# Fitting a Nanobody to a HIT Family Protein, Swap by Swap

The target is a HIT family protein from Bacteria candidate phyla, and the chain used here may be only one domain of it. HIT proteins are named for a histidine triad motif, and many bind nucleotides. The binder is a nanobody, a single antibody domain that meets its target mainly through three loops: CDR1, CDR2 and CDR3.

Every structure and every outcome below is computed, not measured at the bench.

Target sequence: MDDCIFCKIANGNILAKKIYENEYVYAFLDASPKGKGHTLVIPKAHFENIYDVNEKVLCDIYTVVKKLSIHLKKKLNCGGITIVQNNEEIGGQSVFHLHVHILPKYEVEENDYDMDELWKLLSIEEL

Starting design: DVQLVESGGGVVQPGGSLRLSCVASGYLSNLAAVGWYRQAPGKEREKVAHIFGTGSTTYADSAKGRFTISRDESKNTVYLQMNSLRPEDTAAYYCRAISKKDGEEYWGQGTLVTVSS

Structure prediction before any mutation:
């Protein structure tokens, strides 16, 4: 918990490009994005992955994932959205704090963008 | 286990002010969010304001410009300063916290606010 990087991000102890937060969930731009608008959605409480999260928090996460996907698609005018949630190392999980990737997809690769401008475009107080 | 104790409610004239306090049993840093909710007779409980562990705040439309949520970490206390009170603000006011450890919500017993002409 104290040594978890995603816990520190959700607490404000490590600065991140926050897109949205509510009482249960924190969402931010991935610092090493796989593409334009790559967003992470995490619970503020520490759960390792899908196995130990309670159903209420899981629903809170995916409610935000749904709303953010709509918001991102509108703001980015992307062609589609891929949603990924990995569990365990062999399942592709590298940070052991439950996180959902929202990956906007484009017909032509979007490589020329400024992360600070993107952050300003995407940040939202209420969904 | 988080315990929350509200205080500061009472009877006030329209246009008056009250400050509600919510004292948490542990450190505020262990909480992902603390908020104030209210429930008027015959109505559903509604959000008034939240303060997050990041320090960010959000308000219901009915509270914007009149109410201010704040915290004092040294006293493990979250406040709701309520100004320009109206009769429609009459309700039981509840403190709510979300624990970082289990993601569960915890509620106080509430404090009654009556705004009467």
């Amino acid at each position: 918990m104290d040594d978890c990087i995603f816990c520190k991000i959700a607490n404000g102890n490590i600065l991140a490009k926050k897109i949205y937060e509510n009482e249960y969930v924190y969402a931010f731009l991935d610092a090493s994005p796989k593409g334009k608008g790559h967003t992470l959605v995490i619970p503020k409480a520490h759960f390792e992955n899908i196995y130990d999260v309670n159903e209420k928090v899981l629903c809170d996460i995916y409610t935000v994932v749904k709303k953010l996907s709509i918001h991102l698609k509108k703001k980015l005018n992307c062609g589609g959205i891929t949603i990924v949630q990995n569990n365990e190392e062999i399942g592709g999980q590298s940070v052991f704090h439950l996180h959902v990737h929202i990956l906007p997809k484009y017909e032509v690769e979007e490589n020329d963008y400024d992360m600070d401008e993107l952050w300003k475009l995407l940040s939202i107080e209420e969904l | 286990d988080v315990q929350l104790v509200e205080s500061g409610g009472g009877v006030v004239q329209p246009g008056g002010s009250l400050r509600l306090s919510c004292v948490a049993s542990g450190y505020l840093s262990n909480l992902a969010a603390v908020g104030w909710y209210r429930q008027a007779p015959g109505k559903e409980r509604e959000k008034v304001a939240h303060i997050f562990g990041t320090g960010s705040t959000t308000y219901a439309d009915s509270a914007k410009g009149r109410f201010t949520i704040s915290r004092d970490e040294s006293k493990n206390t979250v406040y709701l300063q309520m100004n320009s009170l109206r009769p429609e603000d009459t309700a039981a006011y509840y403190c709510r916290a979300i624990s970082k450890k289990d993601g569960e919500e915890y509620w106080g017993q509430g404090t009654l606010v009556t705004v009467s002409s």

How does the starting design sit? The modelling gives no placement on the target that can be trusted, so its contacts are unknown. Its loops still offer plenty to work with. CDR1 has small residues at Ala32 and Ala33. CDR2 has Phe52 followed by the small, flexible stretch Gly53, Thr54, Gly55 and Ser56. CDR3 mixes charges (Arg96, Lys100, Lys101, Asp102, Glu104, Glu105) with the greasy Ile98. Residues are numbered sequentially along each chain.

Each design below changes one or two binder residues in the reference, which is the best design so far.

## 1. Ile98→Val

What happens when Ile98, in the binder's CDR3, becomes valine, which is also greasy but one carbon smaller?

Prediction: the swap is neutral, and the reference stays as it was. Neither version has a trustworthy pose, so no contact can be compared. The two side chains are much alike, which may be why so little changes.

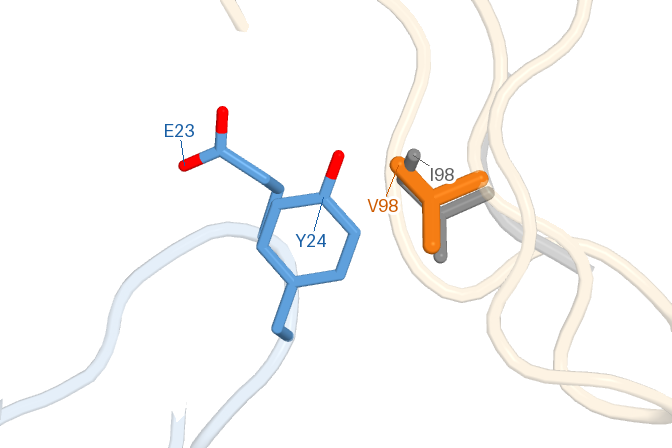
Close-up of Ile98→Val, with the old side chain in gray, the new one in orange, and target residues Glu23 and Tyr24 in blue. Throughout, dashed lines are the polar contacts of just the one model drawn; the text follows the consensus of the predictions, so the two can differ.

## 2. Glu105→Tyr

Near the end of CDR3, can the negatively charged Glu105 give way to a bulky, aromatic tyrosine?

Prediction: binding is weaker, and the swap is dropped. It removes a charge and adds a ring, but without a reliable pose before or after, the contacts can't say which matters.

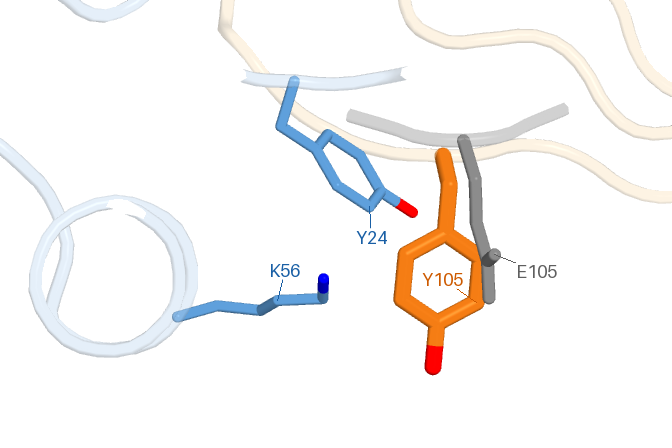
Close-up of Glu105→Tyr, with target residues Tyr24 and Lys56.

## 3. Thr54→His + Arg96→Val

This design changes two loops at once. In CDR2, the small Thr54 becomes histidine; in CDR3, the long, positive Arg96 becomes the short, greasy valine. Does the pair help?

Prediction: the pair is deleterious, and the reference is kept. The modelling places neither version confidently, and with two swaps made together, the loss can't be assigned to either one.

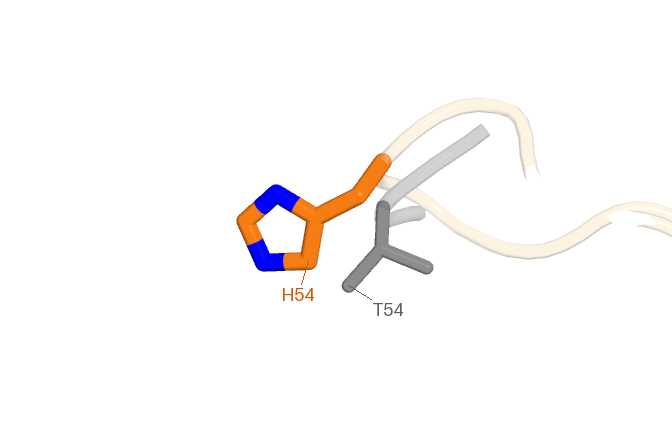
Close-up of Thr54→His, with the old binder laid onto the new pose; no target residue is close enough to be drawn.

## 4. Lys100→Phe + Lys101→His

Two neighboring lysines sit in the middle of CDR3. What if the first becomes phenylalanine and the second histidine?

Prediction: predicted affinity falls, so both lysines stay. The pair trades much of the loop's positive charge for aromatic rings. No dependable contacts exist on either side of the change, so the cause remains open.

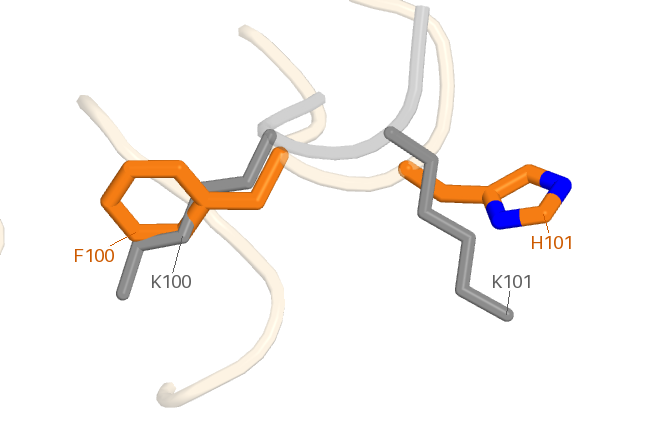
Close-up of Lys100→Phe and Lys101→His, with the old binder laid onto the new pose; no target residue is close enough to be drawn.

## 5. Gly53→Leu + Ser56→Gly

Here CDR2 gains a side chain at one position and loses one at another: Gly53 becomes leucine, and Ser56 becomes glycine. Is that a good exchange?

Prediction: binding is stronger, and both swaps are carried forward. The old residues had no trustworthy contacts. In the new model, the binder's Leu53 rests against the target's Asn11, on a helix, while Gly56 only grazes Glu21, on a strand. Leucine probably contributes by adding greasy surface where glycine had no side chain, though the two swaps weren't tested apart.

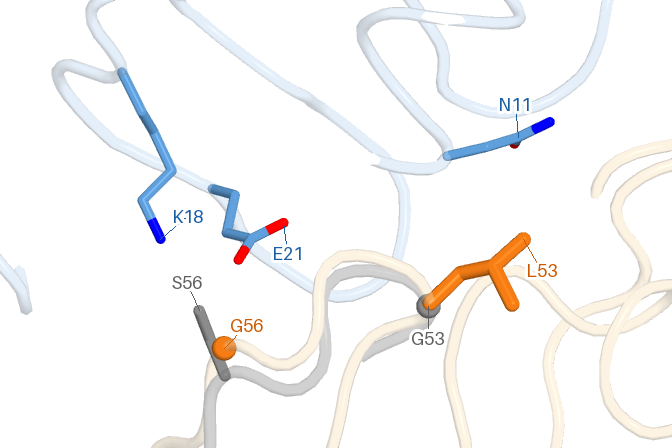
Close-up of Ser56→Gly and Gly53→Leu, with target residues Asn11, Lys18 and Glu21.

## 6. Lys100→Asn

In the reference, the binder's Lys100 lies loosely near the target's Asn11, Lys44, Ala45 and His46. Would the shorter, uncharged asparagine do better?

Prediction: the swap is beneficial, and Asn100 joins the reference. Loose contact gives way to a hydrogen bond with the target's Asn11. Removing a positive charge from beside the target's Lys44 may also help, since like charges repel.

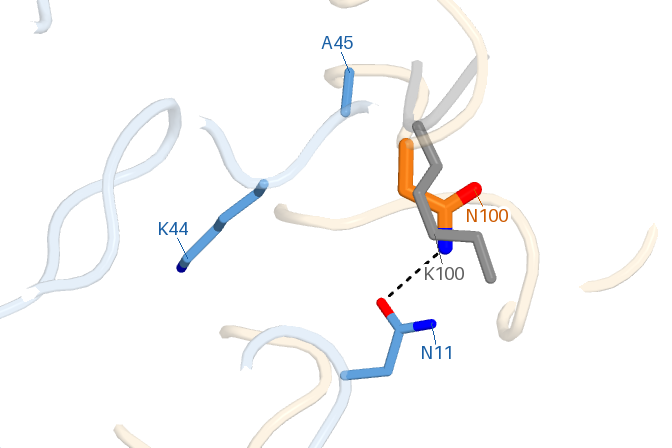
Close-up of Lys100→Asn, with target residues Asn11, Lys44 and Ala45.

## 7. Leu53→Trp

Leu53 now lies against the target's Asn11. Would tryptophan, with its much larger aromatic surface, grip better?

Prediction: binding is far weaker, and Leu53 stays. The contact with Asn11 can no longer be modelled with confidence. Tryptophan's bulk is the likeliest problem, as this is the only change.

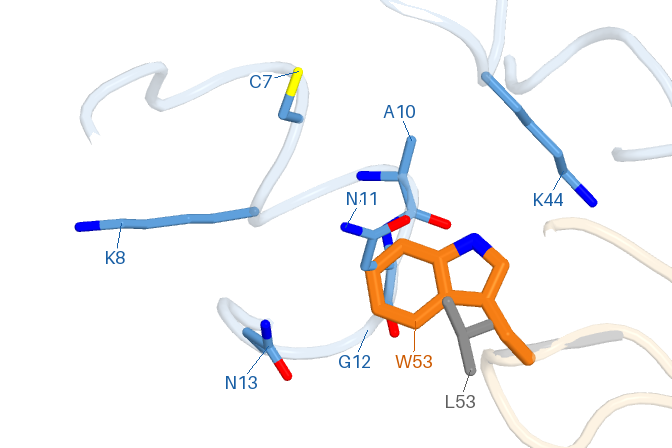
Close-up of Leu53→Trp, with the variant laid onto the earlier design's pose and target residues Cys7, Lys8, Ala10, Asn11, Gly12, Asn13 and Lys44.

## 8. Ile98→Leu + Lys101→Met

Both swaps are in CDR3. The binder's Ile98 nestles against the target's Glu23 and Tyr24, and Lys101 lies along the target's Met1. Can leucine and methionine take over?

Prediction: the pair is strongly deleterious, and neither swap is kept. All three contacts drop out of the confident picture. Leucine is the same size as isoleucine but branches differently, and methionine lacks lysine's charge; this design can't tell which change does the damage.

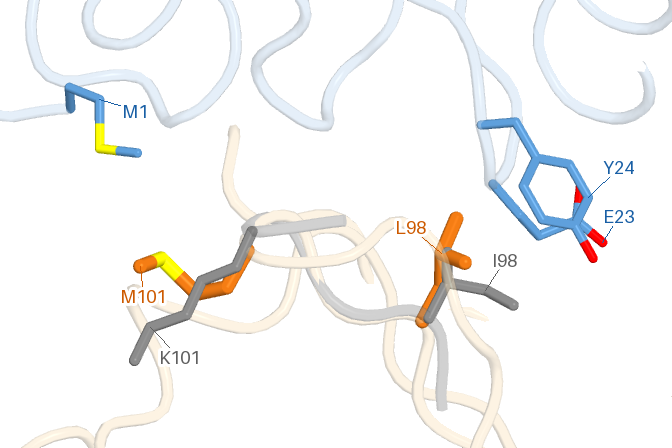
Close-up of Ile98→Leu and Lys101→Met, with target residues Met1, Glu23 and Tyr24.

## 9. Thr54→Ser + Gly103→Ala

The binder's Thr54, in CDR2, hydrogen-bonds to the target's Glu21 and also leans on Glu21 and Tyr26. In CDR3, Gly103 sits loosely by the target's Tyr24, Ala45 and Val57. What if the first loses a methyl group and the second gains one?

Prediction: predicted affinity rises, and both swaps are carried forward. Ser54 keeps the hydrogen bond to Glu21 but gives up the leaning contacts. Ala103 now fits snugly against Tyr24 and Phe47. That extra greasy contact is a plausible source of the gain, though the swaps came together.

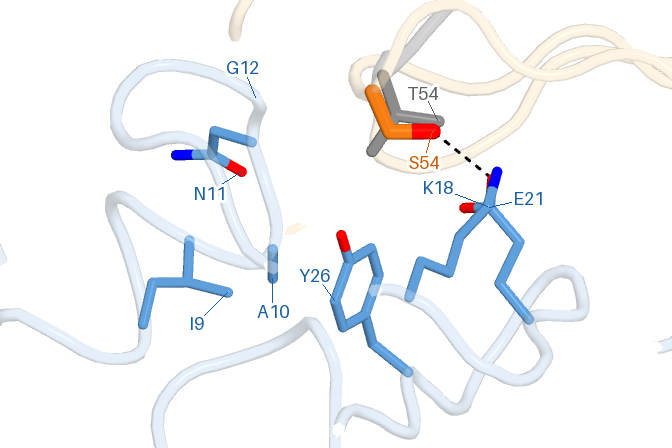
Close-up of Thr54→Ser, with target residues Ile9, Ala10, Asn11, Gly12, Lys18, Glu21 and Tyr26.

## 10. Ser54→Thr + Asp102→Asn

This design puts threonine back at position 54 and, in CDR3, turns the negative Asp102 into neutral asparagine. Does the reference miss its old threonine?

Prediction: the pair is neutral, so the reference doesn't change. Thr54 regains contact with the target's Gly12, Glu21 and Tyr26 while holding the hydrogen bond to Glu21. Asn102 has the same faint contacts as Asp102, with Ala45, Phe47 and Asn54. The added contact at position 54 brings no visible net benefit.

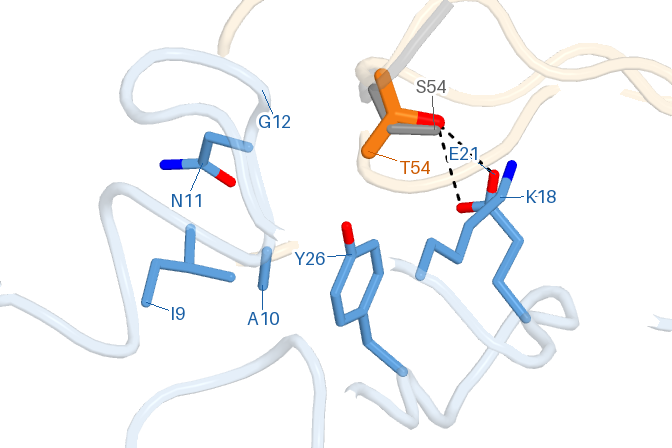
Close-up of Ser54→Thr, with target residues Ile9, Ala10, Asn11, Gly12, Lys18, Glu21 and Tyr26.

## 11. Ser54→Lys

The binder's Ser54 faces a negatively charged target residue, Glu21. Would a positive lysine make a stronger partner than a small hydroxyl?

Prediction: the swap greatly diminishes binding, and Ser54 remains. Its hydrogen bond to Glu21 is gone from the confident picture. Opposite charges should attract, so lysine's length is the more likely fault; serine and threonine, both tolerated here, are much smaller.

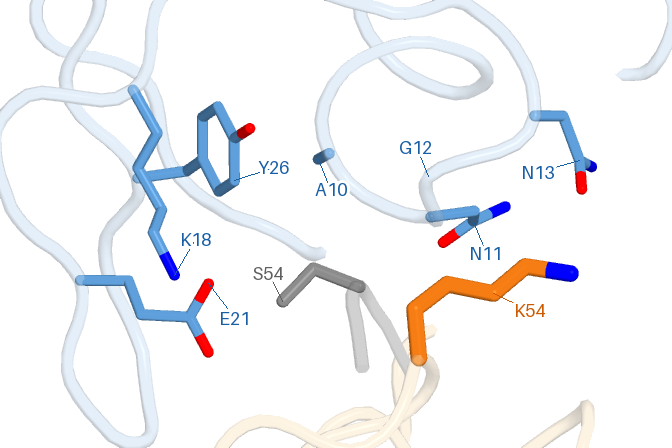
Close-up of Ser54→Lys, with target residues Ala10, Asn11, Gly12, Asn13, Lys18, Glu21 and Tyr26.

## 12. Phe52→Val + Asp102→Thr

The binder's Phe52, in CDR2, spreads over the target's Glu21, Asn22 and Glu23, while Asp102, in CDR3, only brushes Ala45, Phe47 and Asn54. Can smaller valine and uncharged threonine replace them?

Prediction: binding is much weaker, and both original residues stay. Neither set of contacts survives with confidence. Valine offers far less surface than phenylalanine, which may be part of the loss, but Asp102→Thr could contribute too.

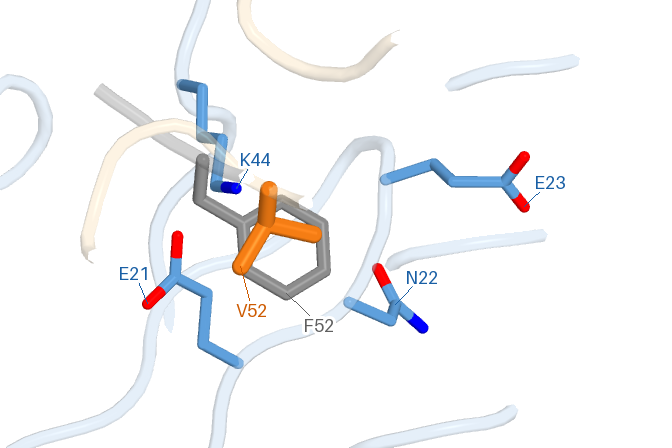
Close-up of Phe52→Val, with target residues Glu21, Asn22, Glu23 and Lys44.

## 13. Ala32→Asn

In CDR1, the binder's small Ala32 sits against the target's Lys44. Could a larger, polar asparagine serve there?

Prediction: predicted affinity falls sharply, so alanine is retained. Asn32 still touches Lys44, so the listed contacts don't explain the loss. They show only that keeping a contact isn't the same as keeping a good fit.

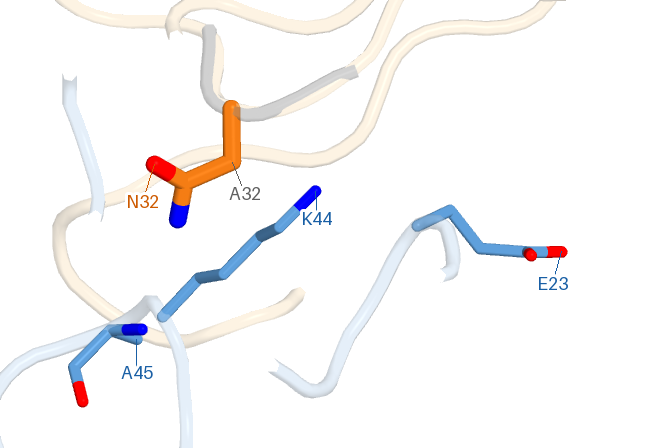
Close-up of Ala32→Asn, with target residues Glu23, Lys44 and Ala45.

## 14. Ala33→Thr + Ile98→Leu

The binder's Ala33, in CDR1, and Ile98, in CDR3, both pack against the target's Glu23, and Ile98 also reaches Tyr24. What do a polar threonine and a differently branched leucine do?

Prediction: the pair is expected to weaken binding by a wide margin, and it is discarded. Yet on paper the interface looks richer. Thr33 adds a side-chain hydrogen bond to the backbone of Glu23, Leu98 keeps both of its neighbors, the binder's His50 now packs on Glu23, and its Asn100 forms a backbone-to-backbone hydrogen bond with the target's His46. The contacts don't account for this result.

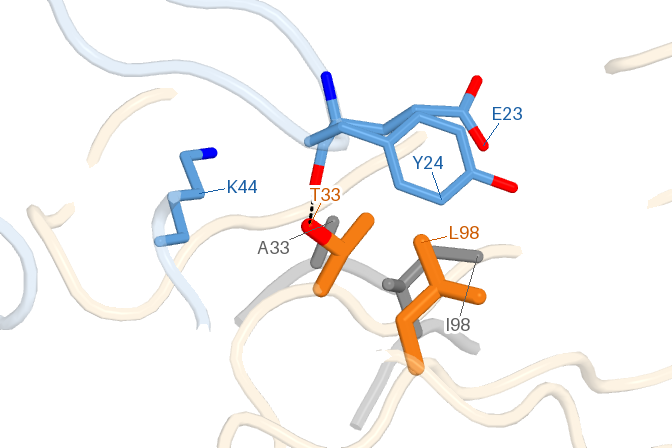
Close-up of Ile98→Leu and Ala33→Thr, with target residues Glu23, Tyr24 and Lys44.

## 15. Phe52→Ser + Arg96→Tyr

Phe52 covers the target's Glu21, Asn22 and Glu23. Arg96, in CDR3, packs on Glu23, forms a salt bridge with it, and hydrogen-bonds to Tyr24. What if they become serine and tyrosine?

Prediction: the pair is strongly deleterious, and the reference holds. None of those contacts can be placed with confidence afterward. Tyrosine has no positive charge to pair with Glu23, and serine has little surface to offer, so either swap could plausibly hurt.

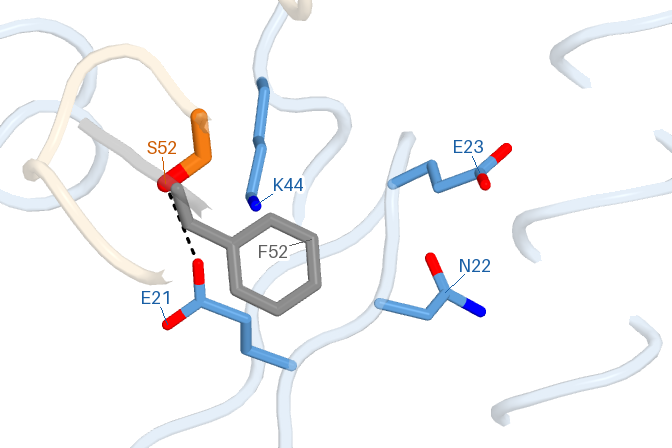
Close-up of Phe52→Ser, with target residues Glu21, Asn22, Glu23 and Lys44.

## 16. Glu105→Gln

The binder's Glu105 only skims the target's Tyr24. Does its negative charge matter, or will the similarly sized, neutral glutamine do?

Prediction: the swap is neutral, and the reference is unchanged. Gln105 makes the same slight contact with Tyr24. The charge seems to count for little here.

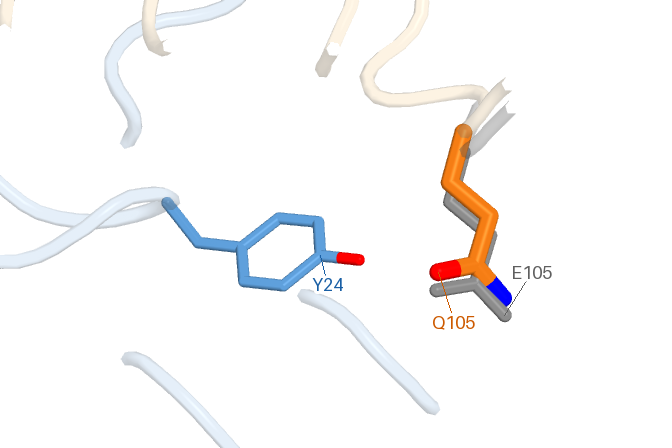
Close-up of Glu105→Gln, with target residue Tyr24.

## 17. His50→Asn + Glu105→Trp

His50, in CDR2, lightly touches the target's Glu23, and Glu105 lightly touches Tyr24. Can asparagine and a large tryptophan improve on such faint contacts?

Prediction: binding is far weaker, and both swaps are rejected. Even the faint contacts are lost from the confident model. Tryptophan's size is one possible cause, but the change at His50 can't be ruled out.

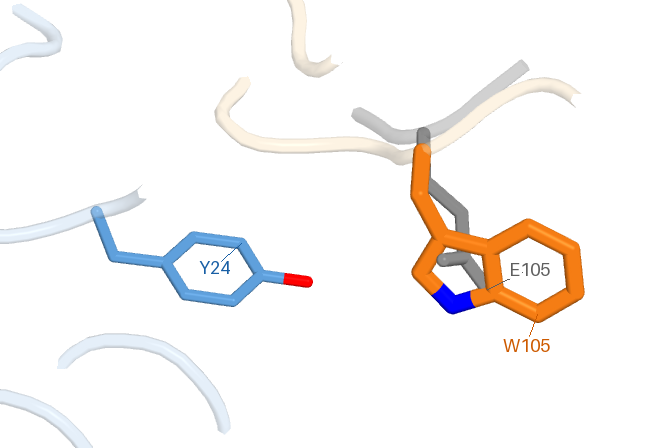
Close-up of Glu105→Trp, with target residue Tyr24.

## 18. Leu53→Val + Glu105→Arg

The binder's Leu53 packs on the target's Asn11, while Glu105 sits at the edge by Tyr24. What follows if the first is trimmed to valine and the second has its charge reversed?

Prediction: the pair is expected to diminish binding greatly, and the reference stands. Neither contact remains in a confident pose. Valine reaches less far than leucine and arginine brings a positive charge, but the two effects can't be separated.

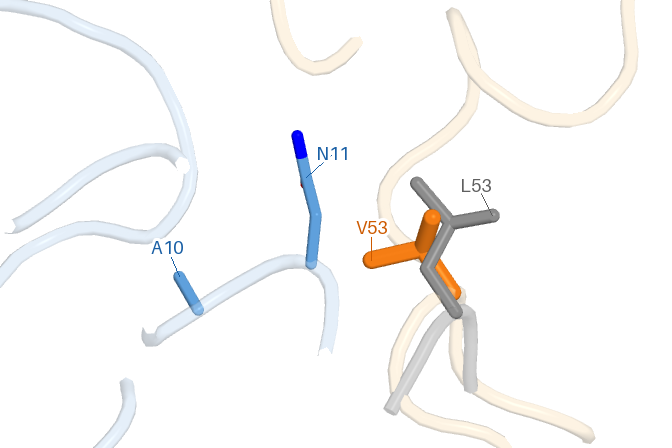
Close-up of Leu53→Val, with target residues Ala10 and Asn11.

## The design that comes out on top

The best design is the one reached with Thr54→Ser + Gly103→Ala. It also carries Gly53→Leu, Ser56→Gly and Lys100→Asn. Its predicted binding is far stronger than the starting design's, and its pose is now modelled with confidence.

Final design: DVQLVESGGGVVQPGGSLRLSCVASGYLSNLAAVGWYRQAPGKEREKVAHIFLSGGTTYADSAKGRFTISRDESKNTVYLQMNSLRPEDTAAYYCRAISNKDAEEYWGQGTLVTVSS

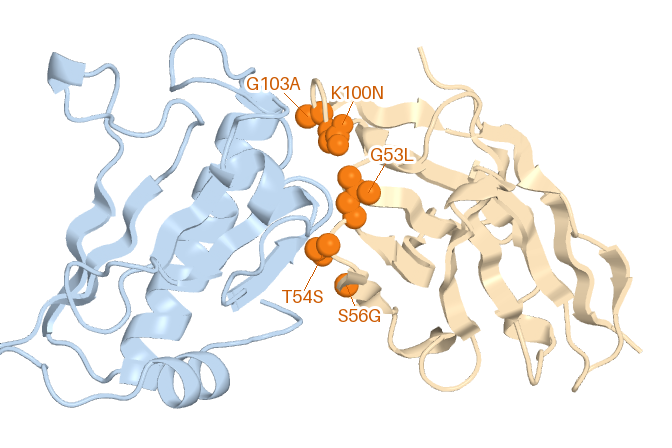
The whole final complex, with the target in pale blue, the binder in pale orange, and the side chains that differ from the start shown as orange spheres.

## What this target wants from a binder

The predictions favor a binder that covers the target's strand and loop around Glu21 to Tyr24 while also reaching Asn11, Lys44 and Phe47.

In CDR2, position 52 appears to want a broad aromatic side chain: phenylalanine covers Glu21, Asn22 and Glu23, and both designs that shrink it fare far worse, though each carries a second swap. Position 53 favors leucine against Asn11. Tryptophan alone is much worse, and valine is much worse in a pair. Position 54 favors a small hydroxyl residue that hydrogen-bonds to Glu21; serine and threonine look interchangeable, while lysine is costly.

In CDR3, Arg96 suits the negative Glu23, and the designs without it do worse, always with another swap present. Isoleucine at position 98 packs on Glu23 and Tyr24. Leucine there appears only in two poor pairs, and valine looked neutral before there was a reliable pose. Asparagine at position 100 is favored over lysine near Lys44, though its hydrogen bond to Asn11 isn't among the main contacts of the final model. A small alanine at position 103 fits against Tyr24 and Phe47.

In CDR1, alanine at position 32 is clearly preferred to asparagine beside Lys44. Alanine at position 33 rests on Glu23, and its one replacement, threonine, was tested only in a poor pair.

Position 105, at the edge, accepts glutamate or glutamine, while tyrosine is unfavorable, and tryptophan and arginine appear only in pairs that do far worse.

The predictions favor avoiding bulk at positions 53 and 54, and caution about adding polar groups to the small CDR1 residues. They also warn against judging a design by its contacts alone: some swaps keep or even add contacts and are still predicted to bind far more weakly.